A minibinder against a Thoeris anti-defense 2-like protein

The starting design was an 87-residue minibinder that laid two helices across the strands and adjoining loops of its target, a Thoeris anti-defense 2-like domain-containing protein from Caudoviricetes. All structures and binding changes described here were computed, not measured.

Target sequence: MKSSYSFEAALEHMKEGGKVSREGWNGKGLTAFITDLHIADHHTQMFVLQSASGYNQWVPSASDLLARDWQLHKIE

Starting binder sequence: NSPEELERKNREFMINQLAQIFTEVFKDYQKKGIKITKEEMEDLIRKAGEQLAKIPGITKDDSDVDEVIDLLLKNPDVKDYVKKALQ

A model of the two together, with the target as the first chain:
């Protein structure tokens, strides 16, 4: 079953530890999420795009930010 | 790419991100005049490895934290951190 969300909803889901994808990615195995890594009192957050070639840092495009075809994956 | 190769690439990606944070921690501690013990340094390394083990997609099975820690300690920037932190 497919739902259709805004980027704002996808972003909130990623902040909660979830993964998201776009219907427009047409099943290419693309998934986005946020990592939150810390050592001592230093930390960083990063958008990551998972693909067939592994993880890469992801910079959302304007098309991604304006999209309303986001799908939210269940948090495990 | 094979599942094992993807897993290795994903671990390397995440290890590089942690290595960058270690570099920032060292610079901040040096600026503040903070020195840590060997035990404190080892604890930071172990906690970093435990974070990697919890990230989805890093391993297919229950992660072996010790294997991840070994890979982390092979990273050139992490090695540099270990040397500098104990001087």
């Amino acid at each position: 079953m497919k739902s259709s969300y805004s980027f704002e909803a996808a972003l909130e889901h990623m902040k909660e530890g979830g993964k998201v994808s776009r219907e427009g990615w047409n099943g290419k195995g693309l998934t986005a999420f946020i990592t939150d890594l810390h050592i001592a009192d230093h930390h960083t957050q990063m958008f990551v795009l998972q693909s067939a070639s592994g993880y890469n840092q992801w910079v959302p495009s304007a098309s991604d930010l304006l999209a309303r075809d986001w799908q939210l994956h269940k948090i495990e | 790419n094979s599942p094992e190769e993807l897993e290795r690439k994903n671990r390397e990606f995440m290890i590089n991100q942690l290595a960058q944070i270690f570099t920032e921690v060292f610079k901040d501690y040096q600026k503040k005049g903070i020195k840590i013990t060997k035990e404190e340094m080892e604890d930071l390394i172990r906690k970093a490895g435990e974070q990697l083990a919890k990230i989805p997609g890093i391993t297919k099975d229950d992660s072996d934290v010790d294997e991840v820690i070994d890979l982390l300690l092979k990273n050139p920037d992490v090695k540099d951190y270990v040397k500098k932190a104990l001087q």

Along the binder's first helix, Asn10 hydrogen-bonded to the backbone of target Tyr55, Phe13 lay against target Met46, Val48, Tyr55, Asn56 and Gln57, and Leu18, Ile21, Phe22 and Val25 gathered around target Ile39. From the second helix, Gln51 hydrogen-bonded to the backbone of target His38, and the backbone of Pro56 bonded to target Tyr55. Every substitution below was made in the binder.

The first design combined Val25Ser with Gln51Met and ranked far worse than the start. Val25, in the first helix, had touched target Ile39 and His42, whereas the small, polar serine kept only His42. Methionine spread over target Leu37, His38 and Ile39 but could not supply glutamine's hydrogen bond. Either loss could have been responsible.

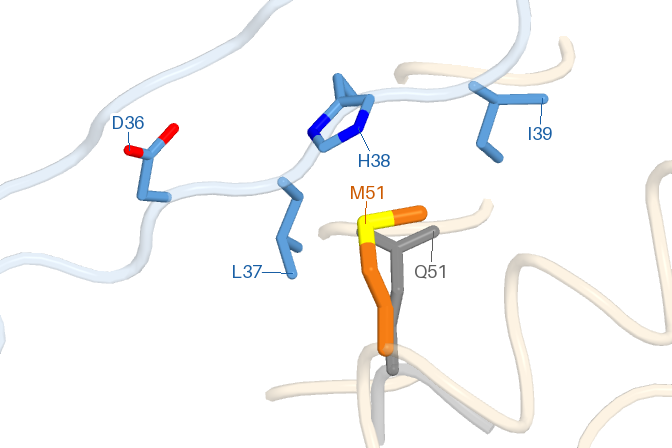
Gln51Met beside target Asp36, Leu37, His38 and Ile39, with the old side chain gray, the new one orange and target residues blue. The close-ups each come from a single predicted structure, whose polar contacts are dashed; some don't hold up in repeat predictions, and the text doesn't count them.

With Met14Val and Val25Ala, the modelled interface deteriorated sharply. Met14 had reached from the first helix to target Thr35, Leu37 and Tyr55, but valine only grazed Leu37, and alanine lost target Ile39. Both substitutions shortened nonpolar side chains, probably loosening the packing, and a new hydrogen bond from binder Asp28 to target His42 did not compensate.

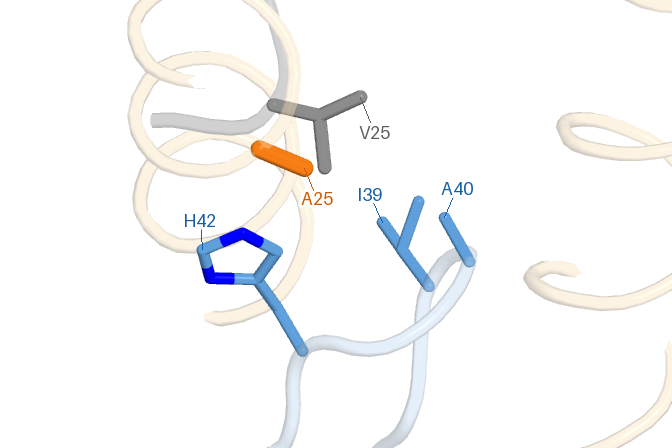
Val25Ala with target Ile39, Ala40 and His42.

Asn10Lys alone was predicted to be severely damaging. Asparagine had rested against target Tyr55 while bonding to its backbone; with lysine, the binder could not be placed reliably. A short, neutral amide can both donate and accept hydrogen bonds, and a long, charged side chain was presumably a poor replacement so near the strand.

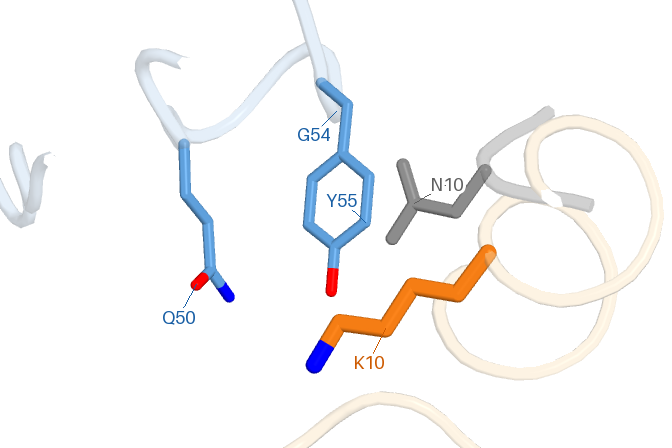
Asn10Lys, laid onto the earlier design's pose, near target Gln50, Gly54 and Tyr55.

The design carrying Asn1Val and Gln51Thr ranked worse. Valine at the binder's N-terminus settled against target Ser53, which asparagine had only brushed. Threonine touched target Leu37 but lost the bond to His38, perhaps for lack of reach. Binder Phe13 and Met14 also gave up some packing, while Leu52 and Ile55 gained some, so the cause remained uncertain.

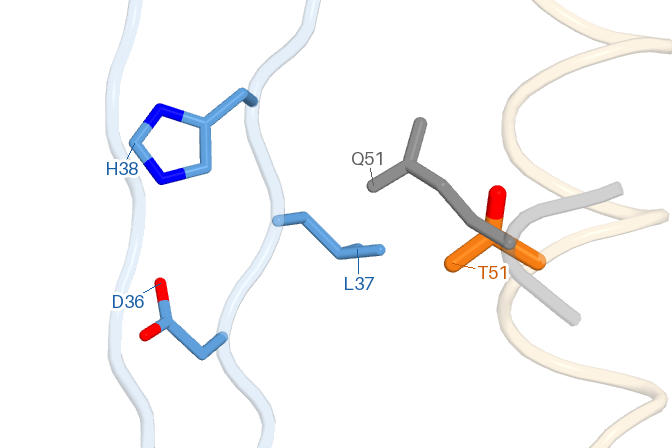
Gln51Thr with target Asp36, Leu37 and His38.

Predicted affinity fell with Leu18Gly and Ile58Val. Leu18 had covered target Leu37 and Ile39; glycine scarcely met Leu37, and binder Phe22 lost Ile39 as well. In the loop after the second helix, valine gave up a faint contact with target Tyr55. Glycine seemed the likelier cause, since it removes a side chain and tends to destabilize helices, but it was not tested alone.

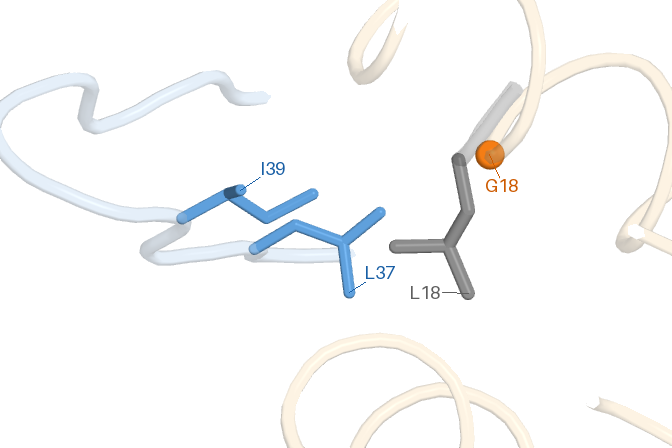
Leu18Gly with target Leu37 and Ile39.

Lys60Phe improved the modelled interface and became the running best. Neither residue at this loop position made lasting contact with the target. Elsewhere, binder Asp28 gained a hydrogen bond to target His42, Tyr29 packed against that histidine and Leu52 met target Leu37, while Met14 and Leu18 lost some packing. The effect appeared indirect, and the contacts did not explain how it arose.

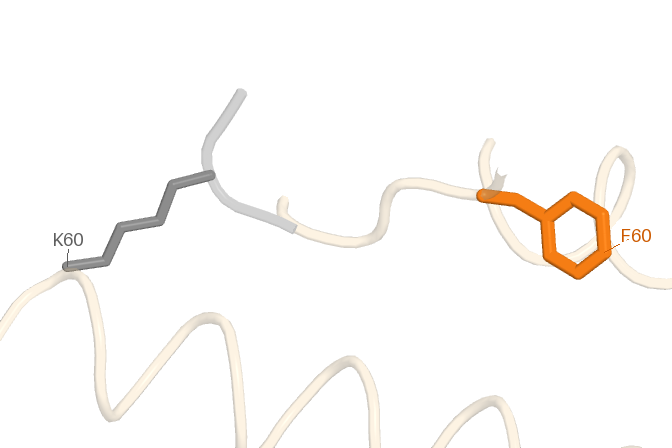
Lys60Phe, with the old binder laid onto the new pose and no target residue close enough to draw.

Added to that running best, Ile55Phe had a negative predicted effect. Binder Ile55, in the second helix, had lain against target Phe33 and Tyr55. Phenylalanine kept both and added target Thr35, so lost contacts were not the explanation. The larger, rigid ring may have fitted less comfortably than a branched aliphatic side chain.

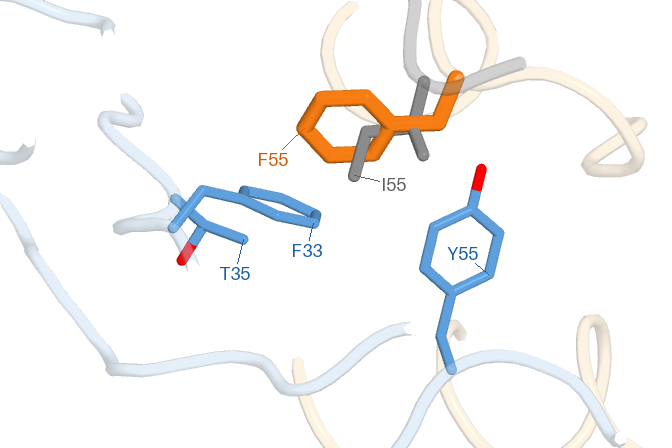
Ile55Phe with target Phe33, Thr35 and Tyr55.

For Phe13Gln, predicted affinity dropped steeply. In the running best, the ring had covered target Val48, Tyr55 and Asn56, whereas glutamine made only glancing contact with Asn56. A flexible, polar side chain apparently could not replace that broad nonpolar face, despite added packing by binder Asp28, Leu44 and Leu52.

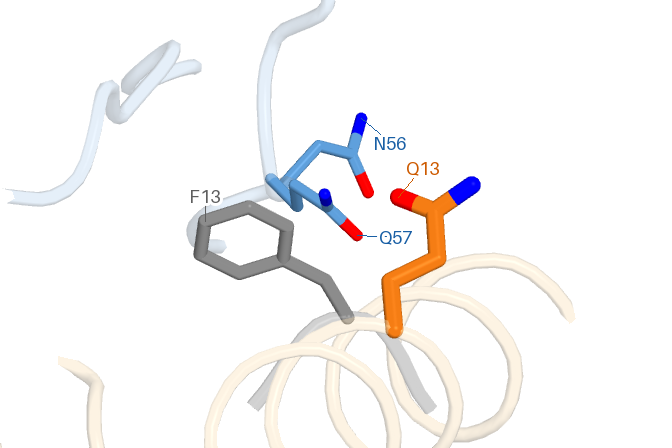
Phe13Gln near target Asn56 and Gln57, with the old binder laid onto the new pose.

Asn10Leu together with Ile55Glu ranked far worse. No dependable pose emerged, so the new contacts could not be read. Leucine is close to asparagine in size but cannot make its side-chain bond to target Tyr55, and glutamate put a charge where isoleucine had met target Phe33 and Tyr55. Either could have upset the interface.

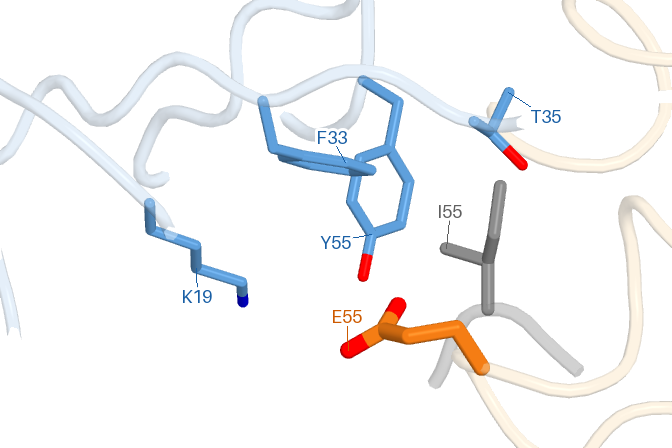
Ile55Glu, laid onto the earlier design's pose, near target Lys19, Phe33, Thr35 and Tyr55.

Pairing Asn10Leu with Gln51Ile was also predicted to be very damaging. The binder's placement was again uncertain. These nonpolar side chains removed the amides that had bonded to the target backbone at Tyr55 and His38. Burying backbone polar groups without partners is generally costly, although the pairing concealed each substitution's share.

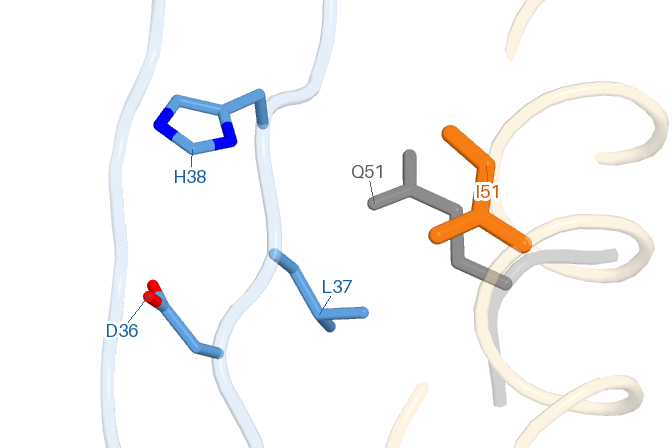
Gln51Ile with target Asp36, Leu37 and His38.

Val25Gln was predicted to be tolerated, ranking about level with the running best, which was retained. Glutamine exchanged valine's packing against target Ile39 and His42 for a hydrogen bond to His42. Binder Asp28 lost its own bond to that histidine, and Tyr29 its packing, suggesting an even trade. The position could therefore accept a polar residue long enough to find a partner.

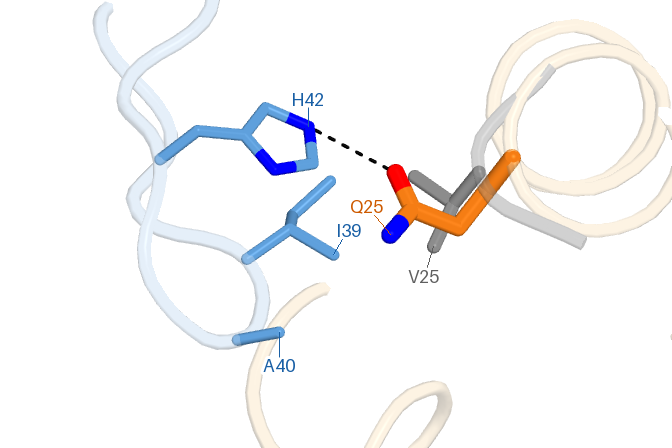
Val25Gln with target Ile39, Ala40 and His42.

The modelled interface deteriorated greatly with Phe13Ile. Isoleucine touched target Asn56 and Gln57 but no longer reached Val48 or Tyr55. Taken with the glutamine result, this suggested that hydrophobicity alone was insufficient and that the ring's reach and flat shape mattered.

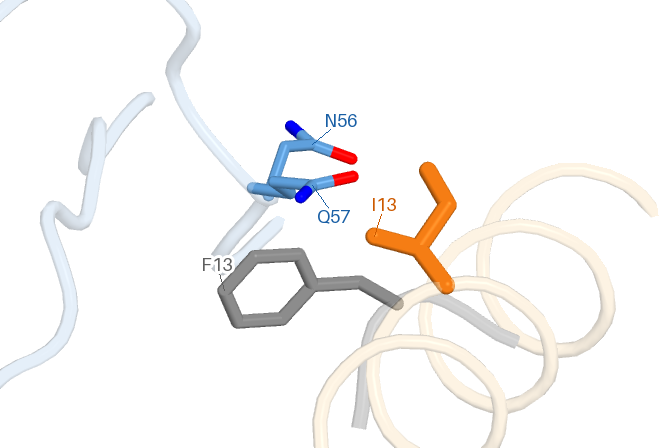
Phe13Ile near target Asn56 and Gln57, with the old binder laid onto the new pose.

Predicted affinity rose with Pro56Leu and Ile58Met, and both were carried forward alongside Phe60. At the end of the second helix, leucine kept the backbone hydrogen bond to target Tyr55 and added packing against Phe33 and Tyr55. Met58 only skimmed that tyrosine, where isoleucine had packed; binder Ile55 also left it, while Leu52 gained target Thr35. Leucine's cover of the aromatic pair offered a plausible explanation, but neither substitution was isolated.

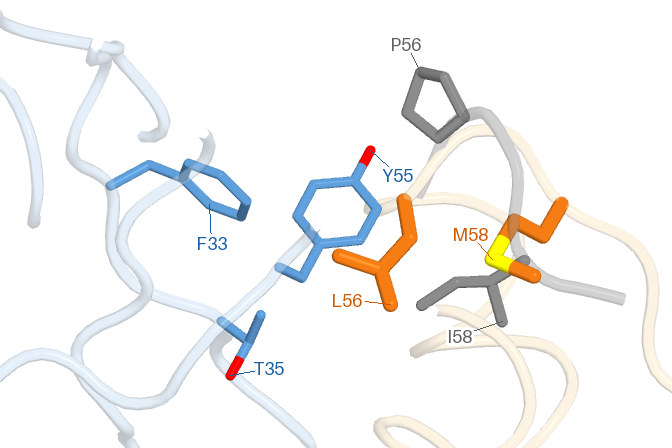
Pro56Leu and Ile58Met with target Phe33, Thr35 and Tyr55.

Against this new running best, Asn10Ser with Leu52Ile ranked far worse. Serine still touched target Tyr55 but made no bond to its backbone, possibly because it was too short. In the second helix, isoleucine kept target Leu37 and lost Thr35. The result fitted a need for asparagine's particular geometry, though the reduced packing may have contributed.

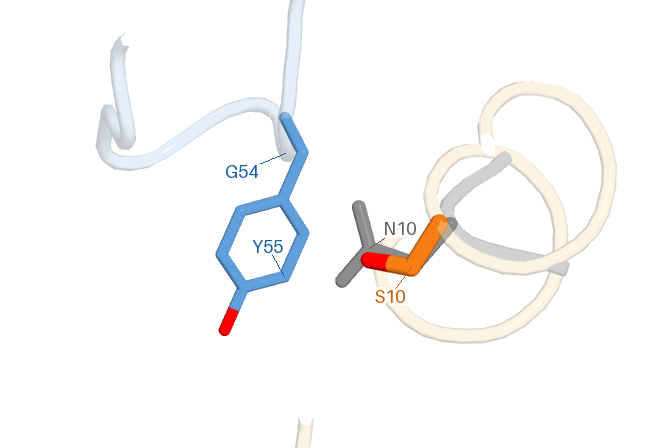
Asn10Ser with target Gly54 and Tyr55.

The predicted effect of Gln17Glu with Leu44Ala was negative. Glutamate, in the first helix, preserved the contact with target Met46 but brought a charge beside its nonpolar side chain. Alanine, in the second, lost leucine's light touch on target Ile39 and Ala40, and binder Tyr29 left target His42. Either the charge or weaker packing between the binder's helices might have been the cause.

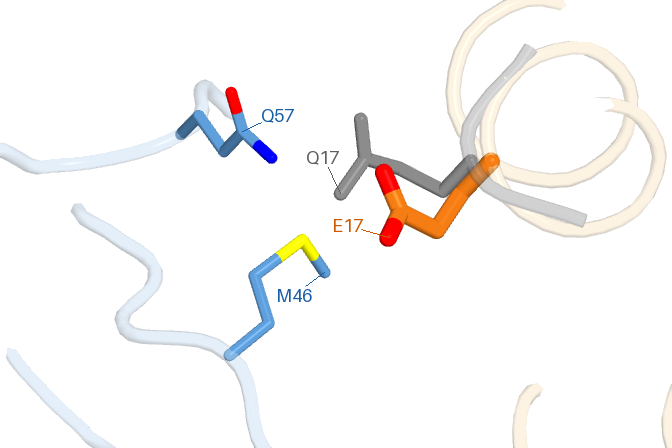
Gln17Glu with target Met46 and Gln57.

Asn10Tyr combined with Phe13Arg was predicted to be highly damaging. The pose shifted, and tyrosine packed against and hydrogen-bonded to target Asn56 instead of Tyr55. Arginine hardly reached Asn56 and left target Val48 and Tyr55 behind. Binder Leu6 lost target Ser53, and Asp28 and Tyr29 lost target His42. Some new packing elsewhere evidently could not offset these losses.

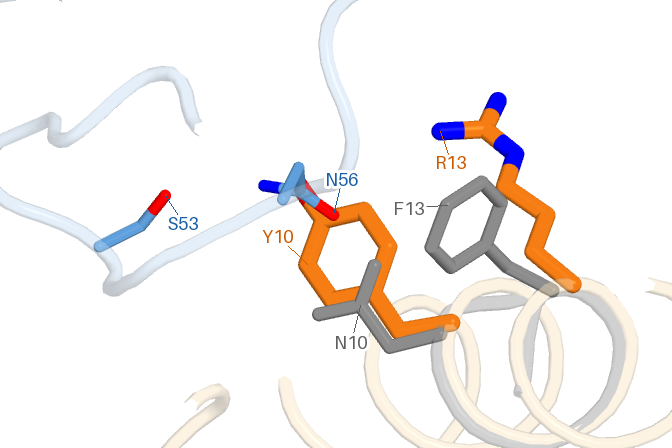
Phe13Arg and Asn10Tyr near target Ser53 and Asn56, with the old binder laid onto the new pose.

The best design overall carried Pro56Leu, Ile58Met and Lys60Phe. It ranked far better than the start, and its interface was predicted with confidence.

Final binder sequence: NSPEELERKNREFMINQLAQIFTEVFKDYQKKGIKITKEEMEDLIRKAGEQLAKILGMTFDDSDVDEVIDLLLKNPDVKDYVKKALQ

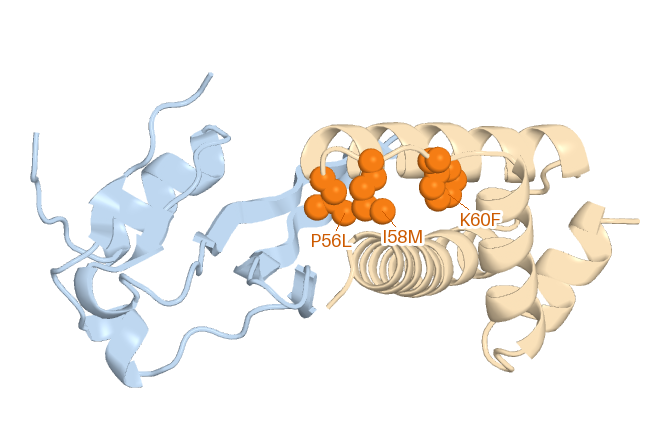
The whole final complex, with the target pale blue, the binder pale orange and side chains that differ from the start as orange spheres.

For this target, the predictions favored a binder that engaged Tyr55 through both hydrogen bonding and packing. Binder position 10 called for asparagine, bonded to that tyrosine's backbone, and position 13 for phenylalanine, spread over target Val48, Tyr55 and Asn56. Every design that replaced either ranked far worse. Glutamine at binder position 51, bonded to the backbone of target His38, also looked worth keeping, although it was only ever changed in pairs.

Around these, the predictions favored aliphatic side chains at binder positions 52, 55 and 56, covering target Phe33, Thr35, Leu37 and Tyr55. Binder Phe22 and Ala48 met target Ile39, while Asp28, Tyr29 and Val25 engaged target His42, with glutamine an acceptable alternative to the valine. Phe60 was predicted to help without steadily touching the target, and Met58 came only with Leu56. The predictions argued against an aromatic ring at binder position 55 and, less firmly because those substitutions were paired, against shortening the nonpolar side chains at 14, 18, 25 and 44 or adding negative charge at 17 and 55.